Design review of an antibody Fv against a Eubacterium nuclease-domain protein

The starting design is an antibody Fv of 224 residues that has no settled position on its target when the two are modeled together. The target is the Phage-Barnase-EndoU-ColicinE5/D-RelE like nuclease 3 domain-containing protein from Eubacterium, and the sequence here may be one domain of it. All structures and binding outcomes below are computed, not measured.

Target sequence: MVDFNKMIKAGEYLPEFNLVTQSNLPCGPIYQSKGLRVHIEKRHPDCLAYLPHISEMLEFPDYIGKNPKEPNSIEIVKHYDANIMVAIKLDLKNDYLFIASLYAISDGKLKKHLNSGRLKPVCSLSLDLDAFFEKPYNESIKE

Starting design: VH: QVQLVQSGAELKKPGSSVKVSCKASGYDFIFYYINWVKQAPGQGLEWIGRIRPYNNEIHYNQDFKDKATLTVDKSTNTAYMELSSLRSEDTAVYYCARSDISSFEDWGQGTLVTVSS VL: DIQMTQSPSTLSASVGDRVTITCKASENIELSLSWYQQKPGKAPKLLIYGASKLHTGVPSRFSGSGSGTDFTLTISSLQPDDFATYYCGQYSGFKYTFGQGTKVEVK

A model of the two together, with the target as the first chain:
Amino acid sequence: MVDFNKMIKAGEYLPEFNLVTQSNLPCGPIYQSKGLRVHIEKRHPDCLAYLPHISEMLEFPDYIGKNPKEPNSIEIVKHYDANIMVAIKLDLKNDYLFIASLYAISDGKLKKHLNSGRLKPVCSLSLDLDAFFEKPYNESIKE
Amino acid sequence: QVQLVQSGAELKKPGSSVKVSCKASGYDFIFYYINWVKQAPGQGLEWIGRIRPYNNEIHYNQDFKDKATLTVDKSTNTAYMELSSLRSEDTAVYYCARSDISSFEDWGQGTLVTVSS
Amino acid sequence: DIQMTQSPSTLSASVGDRVTITCKASENIELSLSWYQQKPGKAPKLLIYGASKLHTGVPSRFSGSGSGTDFTLTISSLQPDDFATYYCGQYSGFKYTFGQGTKVEVK
């Protein structure tokens, strides 16, 4: 039996996440273990600054999707200066959702996933994907 | 180069409202937060809230949720803050500031709002 | 809500002095701490982000350190241009919180 009092509730898995990703994951709390920081430090140290903002990313994601090679999982993306992907998985043994990882993806990879349908815009985005990634804004902002 | 240009000073009577503008240039307006910050005379900085035009994502400081209303006009790259039911304690300089997540990288010049009977 | 407490409130210093300003968060904020400089009649200006990273164009005499709850801004050798008020700030829990400020003035 998992002691949820020793975990941090990071956010809520909503029914529309299942609808958008054609998944059947349990709606309810998404948890963050205390080990997540150590994992990010080892694997994705450039993303440590985003760790305190996971709850905001879960409540206000820009894109939602599913890695077809990872069953019982979903992914969300928040487009800051970097495209931050949060991987969410189901613990099959204990039947709860948890943050598996947090990392950056390139604009090219984001465009590829949007074009393939792996990631889908949350809300009705009116932006042209090609215009979004070709705007000089991304170049000038990085300066 | 990033610029945030705010509307000019306002002199208002108690009970009225004011709408301050913040025109942005030099970056892609829809992907960054515009924050609003209050500084009363001789006082520190107080965050009012922020808006991200991409999805009209808005976050208010709870202390200001009944005082301030944040909007954007994407066609003119302009953010607005409206203060309602003005009182003397609303007299302050109000700044807009651009952020990604947590740091305010670029600031407007400030707008003085004076509430006087 | 997270409270940010700066100390000292006012600091008198001379050109050439090493100046240290502290900021204490009421809860662990990891590295999510920024430092701002403000001169009279001017907008604040970002100095340090991520607790220790220098913003573009900021002189190297400024440095930041700390993590968790205790943070420090250091000016290694105070210059005339550095007499100003300094604020720490952080964003978490859908709220941005500033410290109350530290005024650095001529001794």
């Amino acid at each position: 039996m998992v002691d949820f009092n020793k975990m941090i509730k990071a956010g809520e898995y909503l029914p529309e996440f299942n609808l958008v990703t054609q998944s059947n994951l349990p709606c309810g709390p998404i948890y963050q273990s205390k080990g997540l920081r150590v994992h990010i430090e080892k694997r994705h140290p450039d993303c440590l600054a985003y760790l305190p903002h996971i709850s905001e990313m879960l409540e206000f994601p820009d894109y939602i999707g599913k890695n077809p090679k990872e069953p019982n999982s979903i992914e969300i993306v928040k487009h800051y200066d970097a495209n931050i992907m949060v991987a969410i998985k189901l613990d099959l043994k204990n039947d709860y959702l948890f943050i598996a990882s947090l990392y950056a993806i390139s604009d090219g990879k984001l465009k590829k996933h949007l074009n393939s349908g792996r990631l889908k815009p949350v809300c009705s985005l009116s932006l042209d994907l090609d215009a979004f990634f070709e705007k000089p804004y991304n170049e000038s902002i990085k300066e | 180069q990033v610029q945030l240009v705010q509307s000019g000073a306002e002199l208002k009577k108690p009970g009225s409202s004011v709408k301050v503008s913040c025109k942005a240039s030099g970056y892609d307006f829809i992907f960054y937060y515009i924050n609003w910050v209050k500084q009363a005379p001789g006082q520190g900085l107080e965050w009012i809230g922020r808006i991200r035009p991409y999805n009209n994502e808005i976050h208010y400081n709870q202390d200001f949720k009944d005082k301030a209303t944040l909007t954007v006009d994407k066609s003119t790259n302009t953010a607005y803050m409206e203060l309602s039911s003005l009182r003397s304690e609303d007299t302050a300089v109000y700044y807009c500031a651009r952020s990604d997540i947590s740091s305010f990288e670029d600031w407007g010049q400030g707008t003085l709002v004076t509430v006087s009977s | 809500d997270i409270q940010m407490t700066q100390s000292p409130s006012t600091l008198s210093a001379s050109v050439g002095d090493r100046v240290t300003i502290t900021c204490k968060a009421s809860e662990n904020i990891e590295l999510s701490l920024s430092w701002y400089q403000q001169k009279p009649g001017k907008a604040p200006k970002l100095l340090i982000y991520g607790a220790s990273k220098l913003h573009t164009g900021v002189p190297s005499r400024f440095s930041g350190s700390g993590s968790g709850t205790d943070f420090t801004l250091t000016i290694s050798s105070l210059q005339p241009d550095d007499f100003a008020t300094y604020y720490c700030g952080q964003y978490s829990g859908f709220k941005y919180t500033f410290g109350q400020g530290t005024k650095v003035e001529v001794k």

Binder residues are marked VH or VL and are numbered sequentially along each chain, not by an antibody scheme. Each candidate is made from the current lead, meaning the best design so far, and is compared with it.

1. VH Asp100Tyr is a poorer predicted binder than the starting design. The swap replaces a short acidic side chain in CDR-H3 with a large, neutral aromatic one. Neither version can be placed reliably on the target, so contacts cannot explain the difference. Aspartate stays.

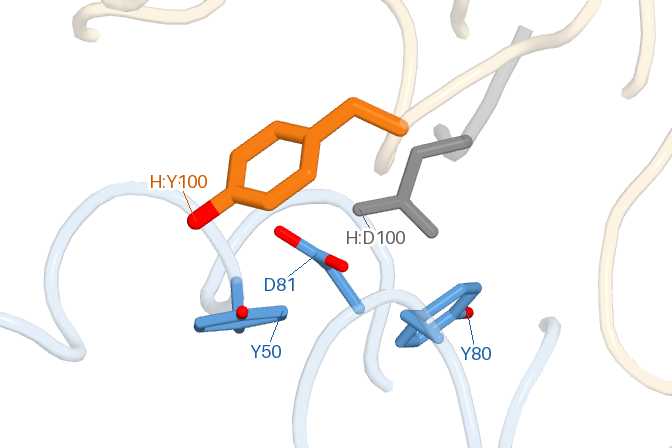
VH Asp100Tyr with target Tyr50, Tyr80 and Asp81, showing the old side chain in gray, the new one in orange and the target's residues in blue. Each close-up shows one of several predicted models, with close polar atoms joined by dashes; the description keeps to bonds found in a majority of the models.

2. VH Ile101Tyr scores below the starting design. Here a branched aliphatic residue in CDR-H3 becomes a ring tipped with a polar hydroxyl. The complex is again too uncertain to interpret, and the starting design remains the current lead.

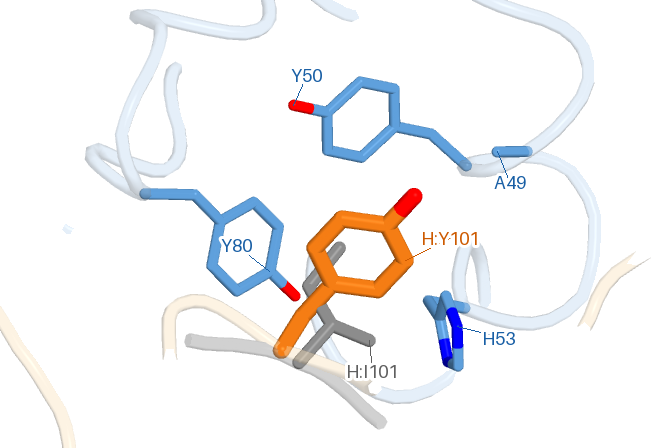
VH Ile101Tyr with target Ala49, Tyr50, His53 and Tyr80.

3. VH Phe31Arg is predicted to bind more tightly and becomes the current lead. The Fv now takes up a defined position, with this CDR-H1 arginine lying against target His79 and hydrogen bonding to target Asn83 and the backbone of target Tyr80. A phenylalanine side chain cannot donate such bonds, so they plausibly help fix the binder in place.

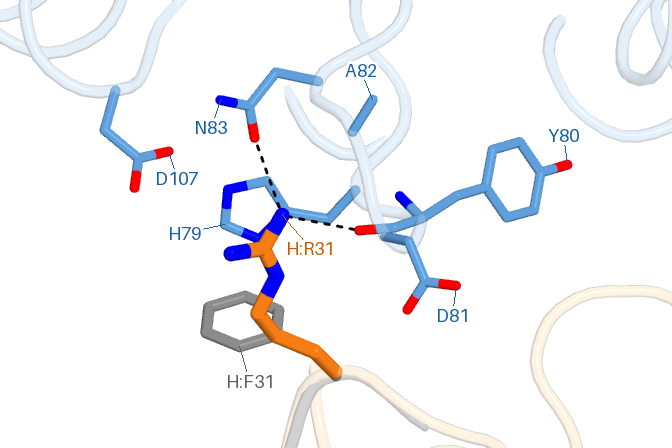
VH Phe31Arg with target His79, Tyr80, Asp81 and Asn83.

4. With VH Arg52His, predicted binding is far weaker. In the current lead, this CDR-H2 arginine forms a salt bridge with target Asp62, despite sitting near the positive charge of target Lys78. Histidine is shorter and mostly neutral, so it probably cannot keep the bridge. The candidate has no dependable placement and is dropped.

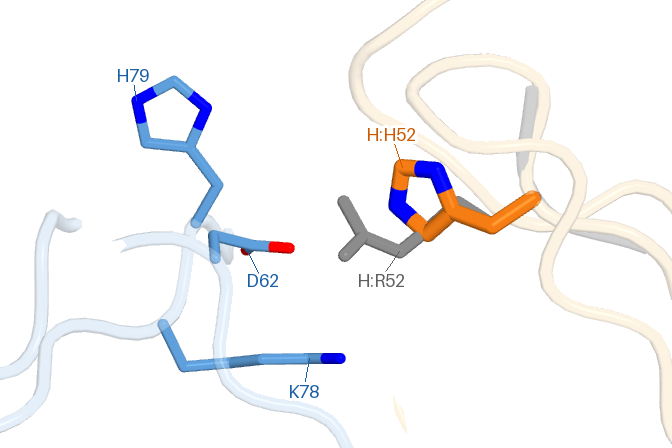
VH Arg52His with target Asp62, Lys78 and His79.

5. VH Ile101Gly scores far below the current lead. The CDR-H3 isoleucine rests on an aromatic patch formed by target Tyr50, His53 and Tyr80. Glycine removes that nonpolar surface and makes the loop more flexible, and either effect could explain why the complex becomes ill defined. Isoleucine is kept.

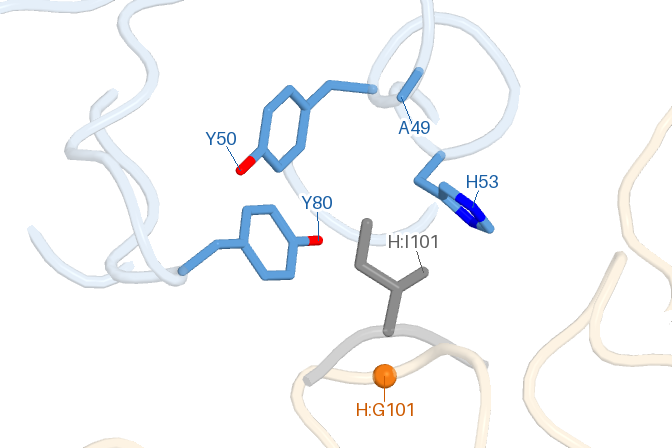
VH Ile101Gly with target Tyr50, His53 and Tyr80.

6. VH Glu57Lys is a much poorer predicted binder and is set aside. The CDR-H2 glutamate makes a salt bridge with target Lys78 and touches target Phe60 and Tyr137, although it also lies near the like-charged target Glu56. With lysine, the Fv's position is uncertain. Turning attraction to target Lys78 into repulsion appears to cost more than any relief near target Glu56 gains.

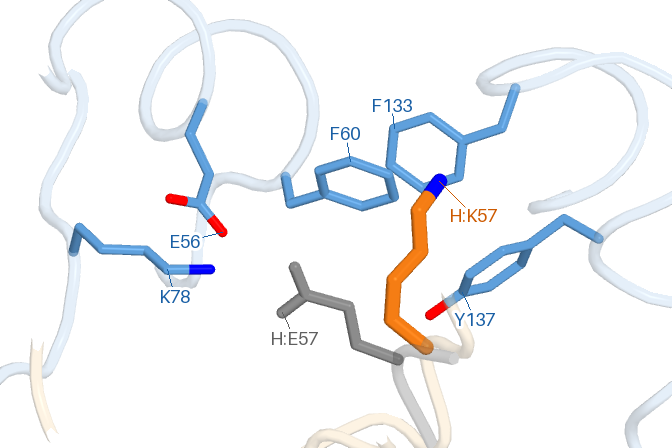
VH Glu57Lys with target Glu56, Phe60, Lys78 and Tyr137.

7. VH Arg31Asn is predicted to bind more weakly than the current lead. Asparagine can still form hydrogen bonds, but it may be too short to reach from CDR-H1 to arginine's partners, target His79, Tyr80 and Asn83. No clear binding arrangement emerges, and arginine stays.

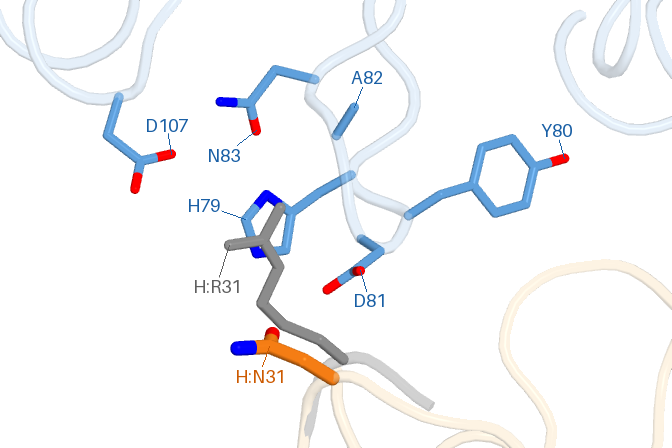
VH Arg31Asn with target His79, Tyr80 and Asn83.

8. For VH Arg31Glu, predicted binding is much weaker, and the swap is discarded. The Fv no longer seats reliably. Glutamate cannot donate arginine's hydrogen bond to the backbone of target Tyr80, and it brings a negative charge toward target Asp81. That added repulsion could be why it fares worse than neutral asparagine.

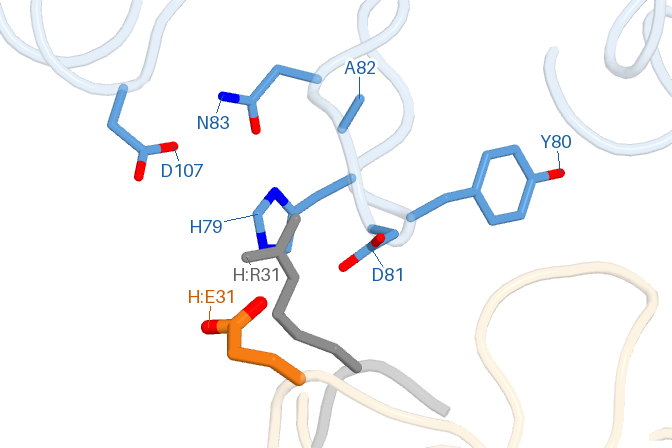
VH Arg31Glu with target Tyr80, Asp81, Asn83 and Asp107.

9. VL Tyr91His scores far below the current lead. This CDR-L3 tyrosine only grazes target Glu56, yet replacing it leaves the complex unresolved. So light a contact does not account for the size of the loss, though the larger ring may help support the neighboring loops. Tyrosine is retained.

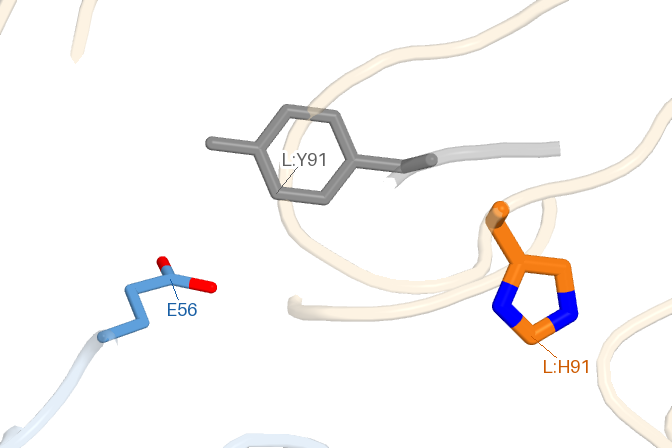
VL Tyr91His with target Glu56.

10. VH Arg52Asp + VH Tyr54Asn is predicted to bind far more weakly, and neither swap is kept. In CDR-H2, the arginine pairs with target Asp62 while the tyrosine lies against target Asp62 and Tyr63. The candidate puts an acid where an acid's partner was and also removes the ring, and its placement is unreliable. Charge repulsion is a likely contributor, but the two effects cannot be separated.

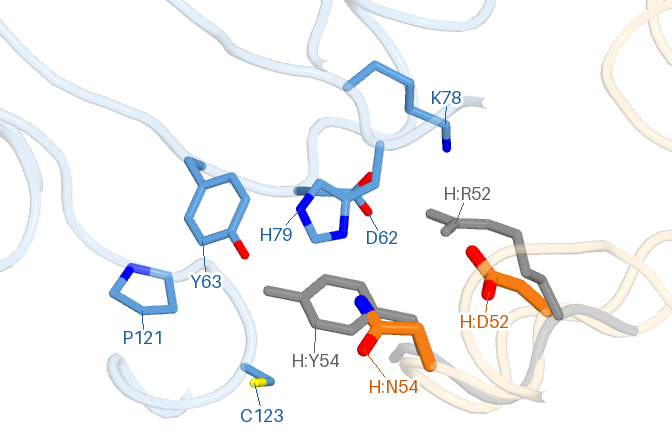
VH Arg52Asp + VH Tyr54Asn with target Asp62, Tyr63 and Lys78.

11. VH Ile101Phe is a better predicted binder and takes over as the current lead. The CDR-H3 phenylalanine keeps the contacts with target Tyr50, His53 and Tyr80 and extends to target Asp81. The Fv shifts, giving up the hydrogen bonds from VH Arg31 to target Tyr80 and Asn83, and from VH Tyr32 to target Asp81. Fuller coverage of the aromatic patch seems to outweigh these losses. Tyrosine's poorer showing in candidate 2 may reflect its hydroxyl, or the absence of VH Arg31 in that background.

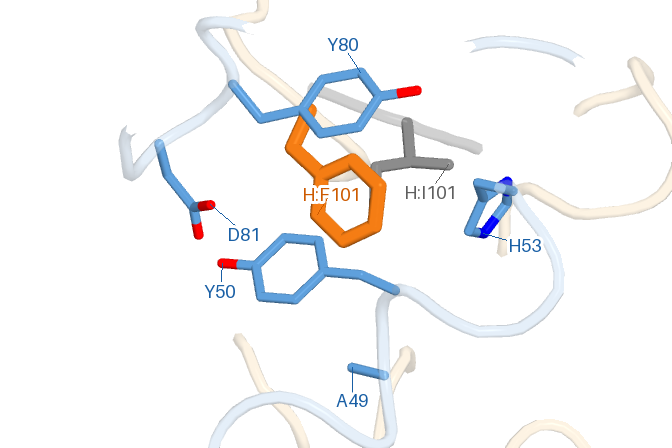
VH Ile101Phe with target Tyr50, His53, Tyr80 and Asp81.

12. With VH Tyr33His + VH Tyr54Ile, predicted binding is far weaker. In the current lead, VH Tyr33 in CDR-H1 hydrogen bonds to target Lys78, and VH Tyr54 in CDR-H2 rests on target Asp62 and bonds to its backbone. Both hydroxyls disappear in the candidate, which finds no stable orientation. Either swap could be responsible, and both tyrosines stay.

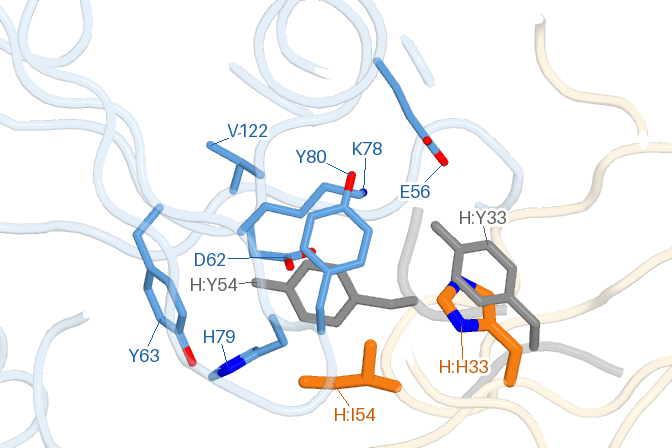
VH Tyr33His + VH Tyr54Ile with target Asp62, Tyr63 and Lys78.

13. VL Glu30Tyr + VL Ser32Asn scores above the current lead, and both CDR-L1 swaps are carried forward. VL position 30 trades a salt bridge with target Arg37 for a hydrogen bond to it, and its new ring meets target Pro52. At VL position 32, where serine makes no lasting contact, the longer asparagine touches target Ala49 and hydrogen bonds to its backbone. The broader VL footprint probably helps, but the Fv also moves, and neither swap can be credited alone.

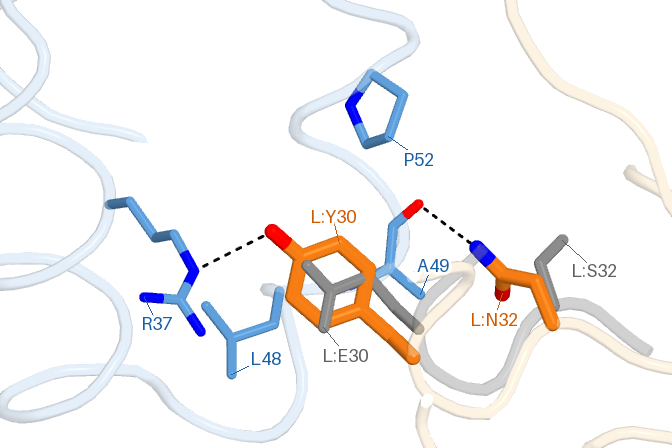
VL Glu30Tyr + VL Ser32Asn with target Arg37, Leu48, Ala49 and Pro52.

14. VH Arg52Ser + VH Asp100Met is a far poorer predicted binder and goes no further. Serine in CDR-H2 cannot reproduce arginine's salt bridge with target Asp62 and is unlikely to keep its hydrogen bond to the backbone of target His79. The CDR-H3 aspartate sits against target Asp81, but the candidate is too poorly placed to show what methionine does there. Candidate 4 suggests that losing the arginine could be enough to explain the drop.

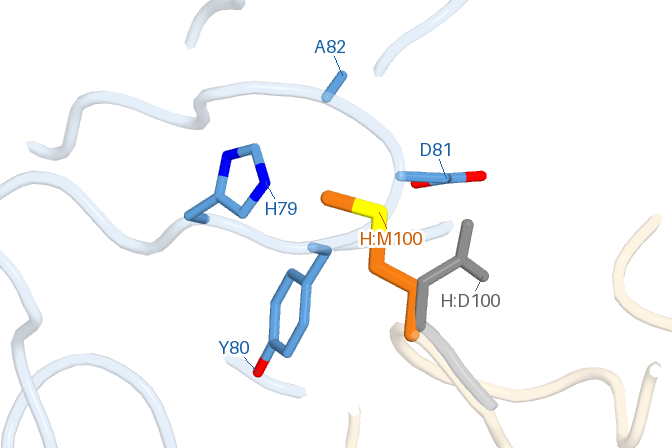
VH Asp100Met with target His79, Tyr80, Asp81 and Ala82.

15. VH Ile34Met leaves predicted binding about the same. Neither side chain makes sustained contact with the target from this CDR-H1 position, and one nonpolar residue seems to serve as well as the other. The current lead keeps isoleucine.

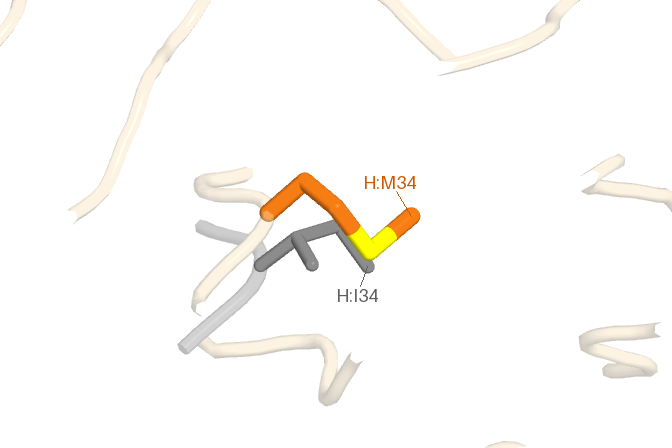
Close-up of VH Ile34Met, with no target residue near enough to draw.

16. VH Phe104Leu is predicted to bind more tightly and becomes the current lead. Neither residue consistently touches the target, so direct contacts do not explain the gain. A smaller nonpolar side chain here may let CDR-H3 settle more favorably, but that is conjecture.

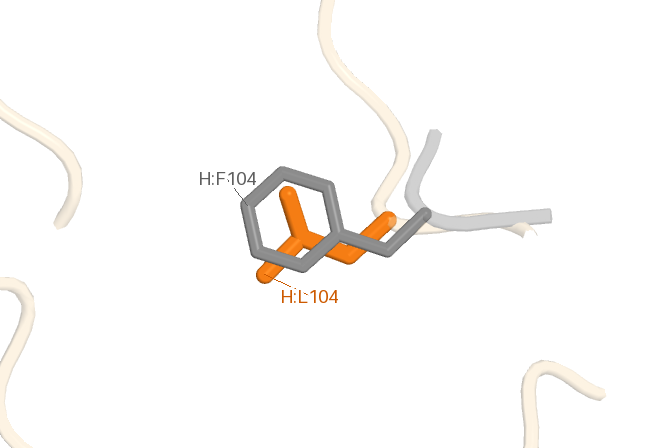
Close-up of VH Phe104Leu, with no target residue near enough to draw.

17. VH Tyr32Ser scores about level with the current lead and is not adopted. The CDR-H1 tyrosine, whose bond to target Asp81 disappears in candidate 11, has no persistent target contact at this stage, and neither does serine. That is consistent with the ring being dispensable here.

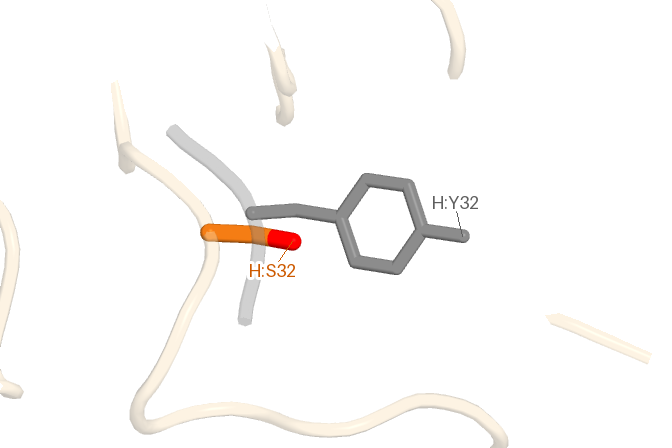
Close-up of VH Tyr32Ser, with no target residue near enough to draw.

The best design overall is candidate 16, which carries VH Phe31Arg + VH Ile101Phe + VH Phe104Leu + VL Glu30Tyr + VL Ser32Asn. It is a far better predicted binder than the starting design, although confidence in its modeled interface is only moderate.

Final design: VH: QVQLVQSGAELKKPGSSVKVSCKASGYDFIRYYINWVKQAPGQGLEWIGRIRPYNNEIHYNQDFKDKATLTVDKSTNTAYMELSSLRSEDTAVYYCARSDFSSLEDWGQGTLVTVSS VL: DIQMTQSPSTLSASVGDRVTITCKASENIYLNLSWYQQKPGKAPKLLIYGASKLHTGVPSRFSGSGSGTDFTLTISSLQPDDFATYYCGQYSGFKYTFGQGTKVEVK

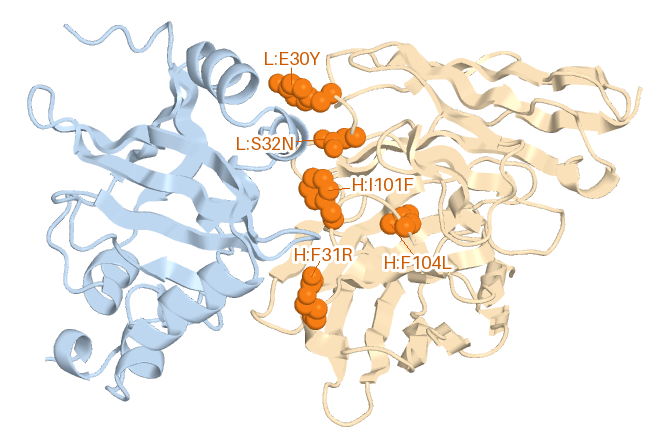
The whole final complex, with the target in pale blue, the binder in pale orange and the side chains that differ from the start as orange spheres.

The predictions favor a binder that covers the target's aromatic patch and surrounds it with well-matched polar contacts. Phenylalanine is the best residue tried at VH position 101, where it ends up against target Ala49, Tyr50, His53, Tyr80 and Asp81. VH position 31 favors a long, positive hydrogen bond donor, and in the final model its arginine bonds to target His79 and once more to the backbone of target Tyr80.

In CDR-H2, the predictions favor complementary charges, with VH Arg52 facing target Asp62 and VH Glu57 facing target Lys78. VH Tyr54 and VH Tyr33, respectively, meet the same target residues, though neither is tested alone. The final model also pairs VH Arg50 and VH His59 with target Glu56, and VH Asn55 with target Asp62, contacts that no candidate probes.

On the VL side, the favored residues are aromatic or neutral and polar. VL Tyr30 and VL Asn32 together cover target Arg37, Leu48, Ala49 and Pro52. VL Tyr91 ends up hydrogen bonded to target Glu56 and, through its own backbone, to target His53, while the untested VL Phe94 rests on target Ser55 and Glu56. Away from the contact surface, leucine is preferred to phenylalanine at VH position 104.

The predictions argue against replacing VH Arg52, reversing the charge at VH positions 31 or 57, and shortening VH Arg31 or VL Tyr91. They also disfavor glycine at VH position 101 and, at least in the starting background, tyrosine at VH positions 100 or 101. A nearby like charge is not enough reason to change a residue at this site, since VH Arg52 and VH Glu57 each have one and every candidate that replaces either is predicted to bind far more weakly.